# Minibinder mutations against a Clostridium Imm5 domain protein

The starting design was a helical, 68-residue minibinder set against the helices and adjoining loops of an Imm5 domain-containing immunity protein from Clostridium.

Target: MNITNKKKIWKAFGESKLVDNVKVEVSVGLQRRVELALLCAYKVLDIWTNNVKNDDRPERLLEKAKEYIDGKCDIRCIDEILGDFYTDLEDMMTEETELINYVGSVILRISALVSYDEALIKGAHEEALEEDLDDDLDSYEWDASYYTPLAYAGGAKWQEKSSSEKRREFWMWYIKEAVPQAYLAYQE

Starting binder: NKSEYIRLKVIYFFLKPLMTEEEKKKFNEILEKAAKKGLSEEEVLKIRREFIEFLIEFYKNDKERRKQ

In silico complex, binder last:
Amino acid sequence: MNITNKKKIWKAFGESKLVDNVKVEVSVGLQRRVELALLCAYKVLDIWTNNVKNDDRPERLLEKAKEYIDGKCDIRCIDEILGDFYTDLEDMMTEETELINYVGSVILRISALVSYDEALIKGAHEEALEEDLDDDLDSYEWDASYYTPLAYAGGAKWQEKSSSEKRREFWMWYIKEAVPQAYLAYQE
Amino acid sequence: NKSEYIRLKVIYFFLKPLMTEEEKKKFNEILEKAAKKGLSEEEVLKIRREFIEFLIEFYKNDKERRKQ
């Protein structure tokens, strides 16, 4: 996935709604960006549900993130689930749990997205976002779509165990199906 | 209030590999402020402003480092 194309998708989804320059409120832009992240997370959620028994915090967080952007609850419904999840995920980080940790990282990134939207990106990257045509990693690489192809392909691009075919399949689905679906889910 | 600390930890996790030791120290100072109990909404917003200011400086420095 080209970084410039990711930036164009984020910009096309709509502006952030900032109050007092630091408080993010729900906007069509946030709704679309969260919806895209949810679609990505659901693409790989079975890695968690098939391998981590008796811990449904990912499923619940995704459900509550959707409810939040639909105006059905406030941010506390997500914050209550988030609780100790970060610490628990850190404690699970081993070679045997690599893919599970990628999924957990998607969940954690969504929890940040709902509260910060692109404010972290636009406020910090304004100059770079307007003129940067860099194909290398930047802040857009650290969103939910960074970890999802890692989980889907079975590892990072440089790892022999990972599938370049699955990685390509993920990005084709992302562009052809996920992005249009997320955009059309919310209208101004 | 615990939520802001957790969200900042999430961002720290993503950015840590790109940070210098000085930048890590600065970010951890912000995390320590967010970890305090009983923060008012005004205090949380002040911490978020500090974080945004840090992030702007970090991305400028990261951009300069990548020119090399």

On binder helix 1, R7 formed a salt bridge with target D79, while I6, V10 and F14 lay along a partly hydrophobic surface that included target L82, Y86, L108 and Y147. Binder helix 3 ran from the target's V22 loop past L120 and A124. All structures and binding effects here, however plausible, were computed and not measured.

## E4M, R48G and K63R

The predicted effect of E4M, R48G and K63R on affinity was detrimental. The mutant could not be placed reliably. Binder E4 and R48 had both touched target Y116, whereas K63 had no steady partner. Losing the first two side chains was a plausible cause, though the mutations were not separated.

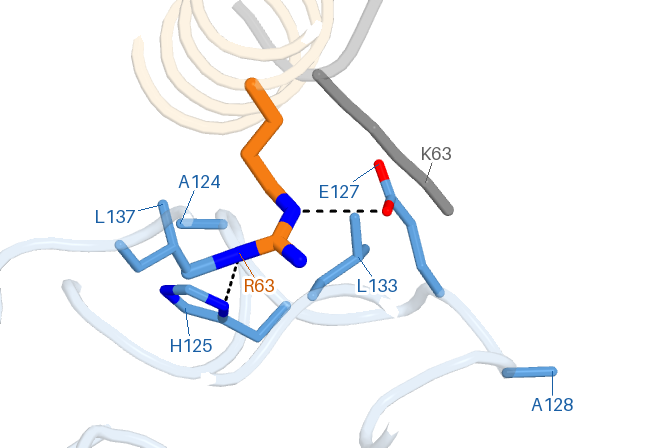
K63R near target A124, H125 and E127, with the old side chain gray, the new one orange and target residues blue. Dashes in these pictures mark polar contacts in a single prediction; the description keeps to bonds found in a majority of the models.

## R7Y, F51I and K63R

R7Y, F51I and K63R together greatly weakened predicted binding, leaving the pose uncertain. Tyrosine could not reproduce binder R7's salt bridge to target D79, and isoleucine offered less surface than F51 had presented to target L120. Any of the three mutations could have contributed.

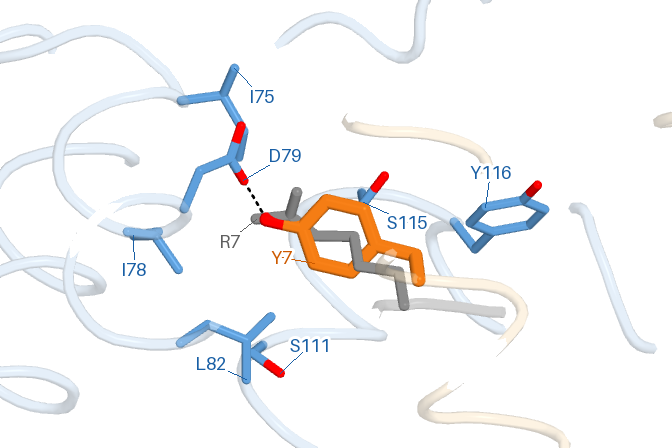
R7Y with target D79, S111, S115 and Y116.

## F14L

As a result of F14L, predicted affinity decreased. The binder's phenylalanine had rested against target R109, W142 and Y147. No dependable pose emerged for leucine, which probably lacked the broad, flat face suited to those neighbors.

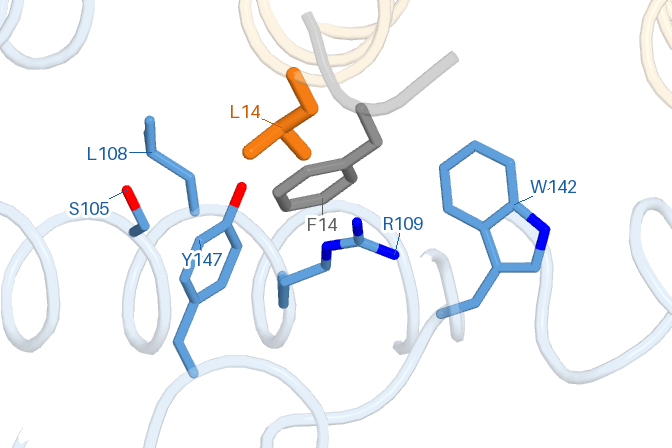
F14L among target R109, W142 and Y147.

## E4T

The expected effect of E4T was strongly detrimental, and the binding mode was unresolved. Near the start of helix 1, E4 had hydrogen-bonded to target Y116. Threonine may have been too short to reach, and it also removed a negative charge.

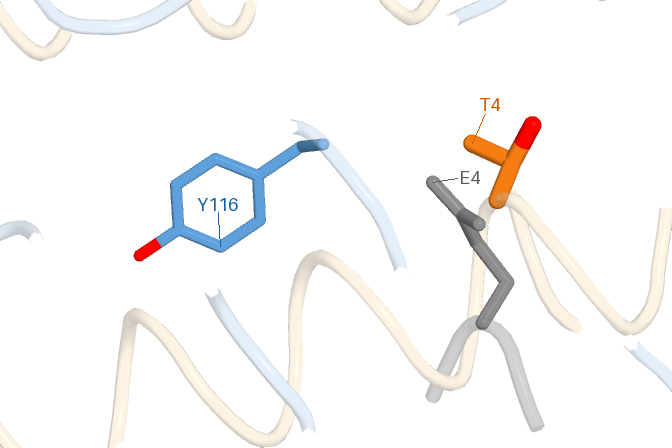
E4T beside target Y116.

## E4Q

E4Q sharply weakened modelled binding, again without a trustworthy pose. Glutamine kept glutamate's length and could still form hydrogen bonds, so reach alone seemed insufficient. The charged carboxylate was probably the better acceptor for target Y116.

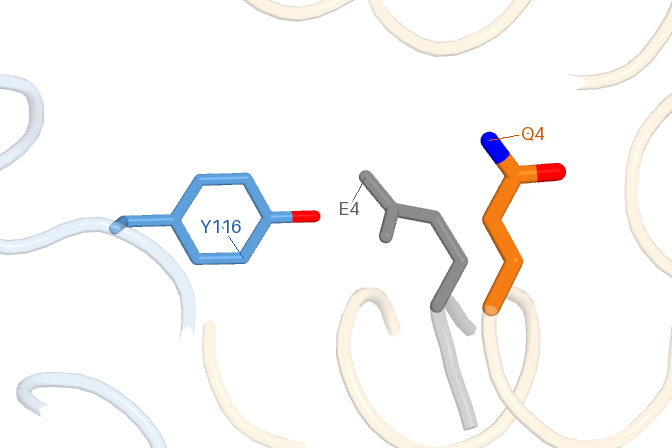
E4Q beside target Y116.

## R48L

With R48L, predicted affinity fell steeply. From helix 3, R48 had hydrogen-bonded to target S115 and the V22 backbone while lying against V22 and Y116. The mutant's placement was uncertain, but leucine's side chain could supply neither bond.

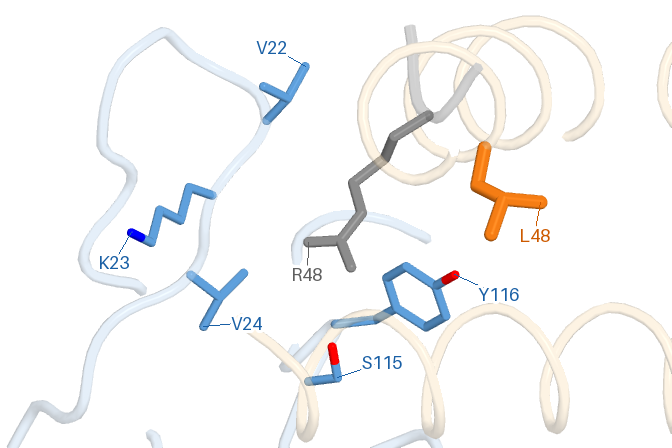
R48L, overlaid on the earlier design's pose, with target V22, S115 and Y116.

## I6V, F14L and L45I

The computed effect of I6V, F14L and L45I was unfavorable, with no well-defined complex. Binder I6 had touched target L82 and Y86, and L45 had touched V22 and K23. F14L had already been costly alone, so the other two mutations could not be judged.

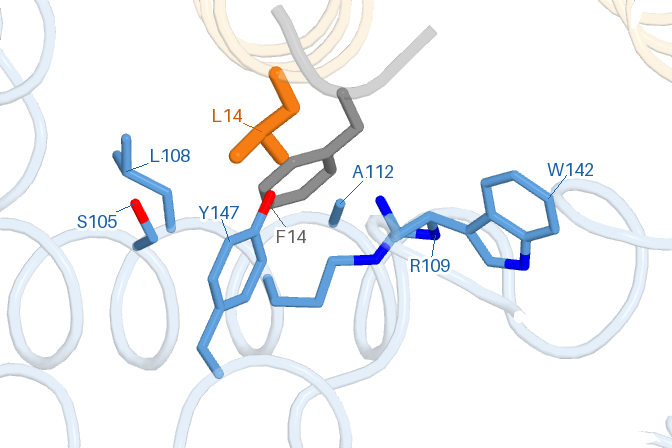
F14L with target L108, R109, W142 and Y147.

## R48M

R48M weakened predicted binding, though less than R48L had, and its pose was also unreliable. Methionine's flexible chain may have mimicked arginine's stem better, but it still lacked the donors for target V22 and S115.

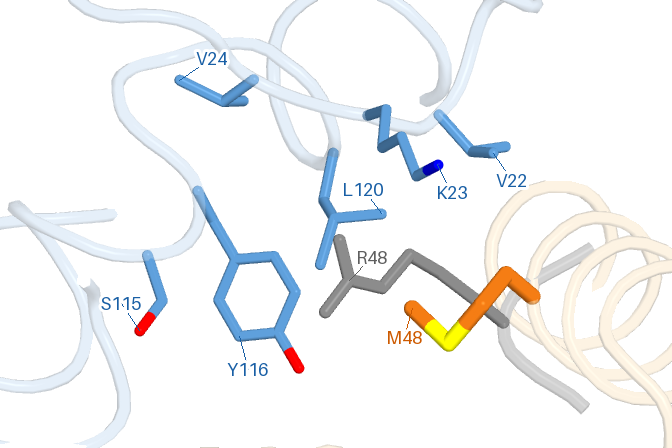
R48M with target V22, S115 and Y116.

## I11M, L18V and K63R

As a result of I11M, L18V and K63R, predicted affinity increased, and this mutant replaced the starting design as the best design so far. The pose shifted. Binder I11 had touched target L120, whereas M11 lay against Y116. Positions 18 and 63 had lacked steady partners, but V18, in a loop, now grazed target Y140, and R63 paired with target E126 despite a nearby like charge on target K7.

Binder V10 gained target L82, and F13 gained E90 and L108, while the hydrogen bonds from R7 to target S111 and from R48 to target S115 disappeared. No single mutation could be credited.

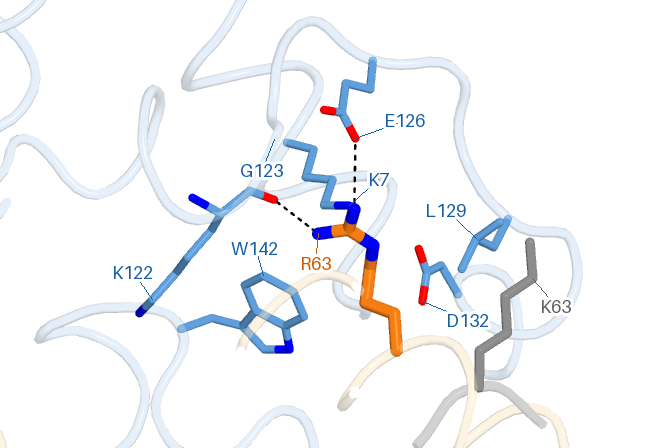
K63R with target E126 and K7.

## F51L

The predicted effect of F51L, relative to the new best design so far, was detrimental. Both side chains touched target Y116, but the recently gained contacts of binder V10 and F13 vanished. The larger ring may have helped hold helix 1 in position.

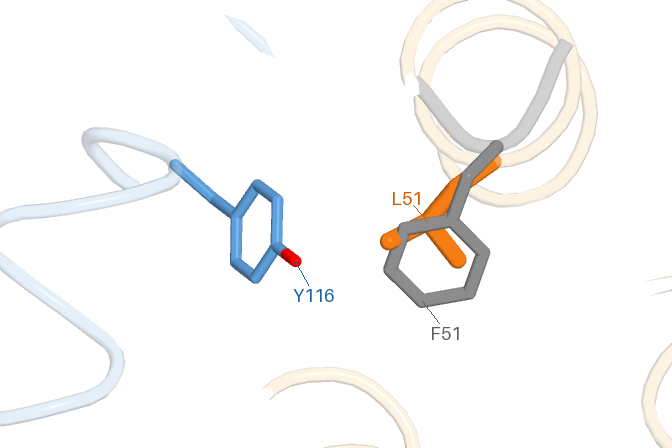
F51L against target Y116.

## D62R

D62R improved predicted binding and was carried forward. Late in helix 3, aspartate had hydrogen-bonded to target Y140, whereas arginine formed salt bridges with target D138 and E141. Matching this acidic loop with a positive charge apparently outweighed losing that bond and the contact between binder F13 and target E90.

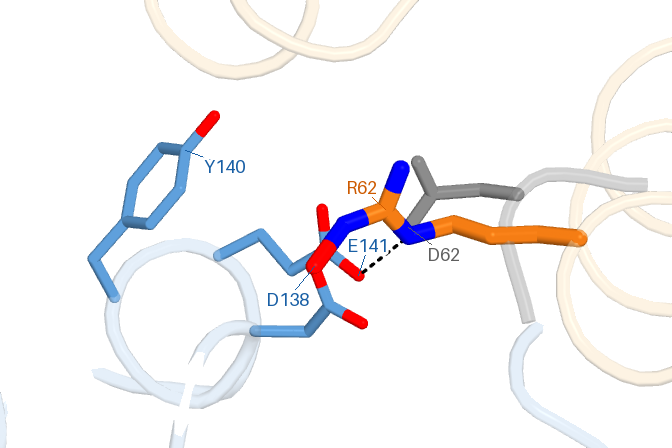
D62R with target D138, Y140 and E141.

## K9L, L45V and Y59F

With K9L, L45V and Y59F, expected affinity dropped far below that of the best design so far. Binder L9 still touched target Y86, and V45 sat more closely against target V22 than leucine had. F59 kept tyrosine's contact with target I121 but lost K122. These small differences did not explain so large a loss.

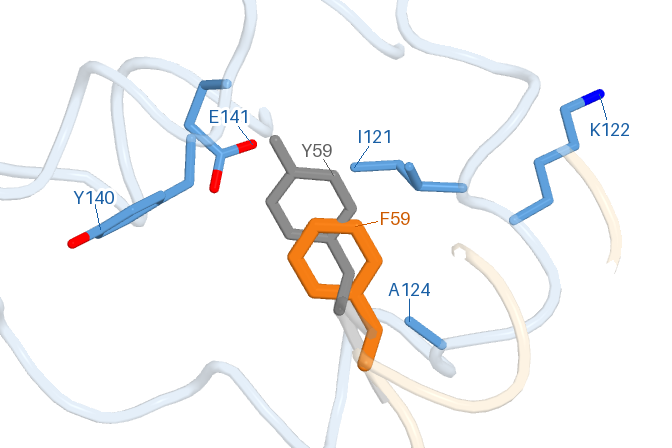
Y59F with target I121 and K122.

## M11E

The modelled effect of M11E was beneficial, making this the best design so far. Glutamate retained methionine's contact with target Y116 and added a salt bridge to target R109, a likely source of the gain. The pose shifted again: binder R7 met target L82, V18 met W142, and E41 paired with K23. Binder F13 left target L108, and Y59 left I121 and K122.

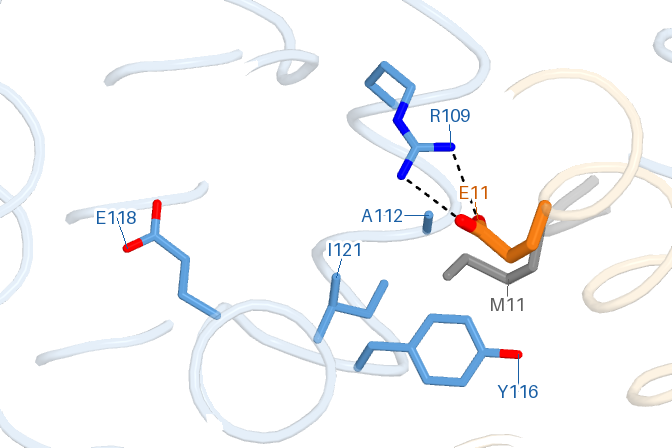
M11E with target R109 and Y116.

## F14Y

F14Y had essentially no effect on predicted binding and was not kept. The ring still touched target S105, L108, R109 and Y147, and its hydroxyl added a hydrogen bond to S105. Binder Y59 gained target Y140 while V18 lost W142, so the changes may have balanced out.

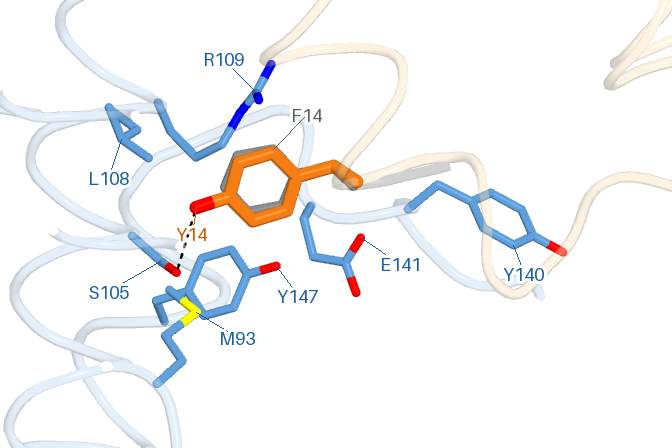
F14Y with target S105, L108, R109 and Y147.

## F51L

As a result of F51L, now in the design carrying R62 and E11, predicted affinity again decreased. Phenylalanine had packed against target Y116, whereas leucine only brushed Y116 and L120. A new hydrogen bond from binder R7 to target S115 apparently did not compensate.

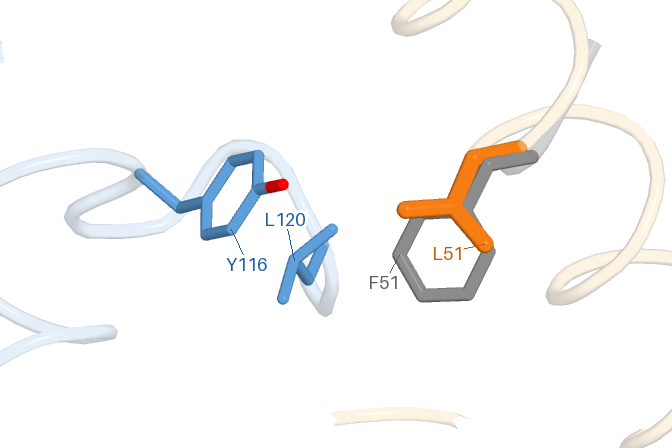
F51L with target Y116 and L120.

## The resulting design and the target's preferences

The best design overall carried I11E, L18V, D62R and K63R. Its interface was confidently modelled, and it was predicted to bind far better than the starting design.

Final binder: NKSEYIRLKVEYFFLKPVMTEEEKKKFNEILEKAAKKGLSEEEVLKIRREFIEFLIEFYKNRRERRKQ

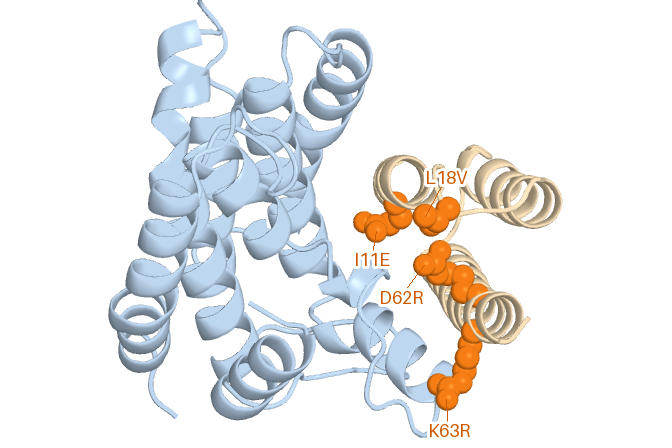
The final complex, with the target pale blue, the binder pale orange and the side chains that differ from the start as orange spheres.

The predictions favored a binder that surrounded target Y116 with a glutamate at position 4, an aromatic ring at 51 and an arginine at 48, the last also hydrogen-bonding to target V22 and S115. Position 14 suited phenylalanine or tyrosine against target L108, R109 and Y147. The clearest gains came from complementary charges: binder E11 facing target R109, and binder R62 facing target D138.

Binder R7 stayed paired with target D79, although its importance was never tested alone. The separate contributions of binder V18 and R63, which finished against target W142 and L129, also remained unknown. The changes to avoid, according to the predictions, were neutral replacements for E4, aliphatic replacements for R48, and leucine in place of either ring at 14 or 51.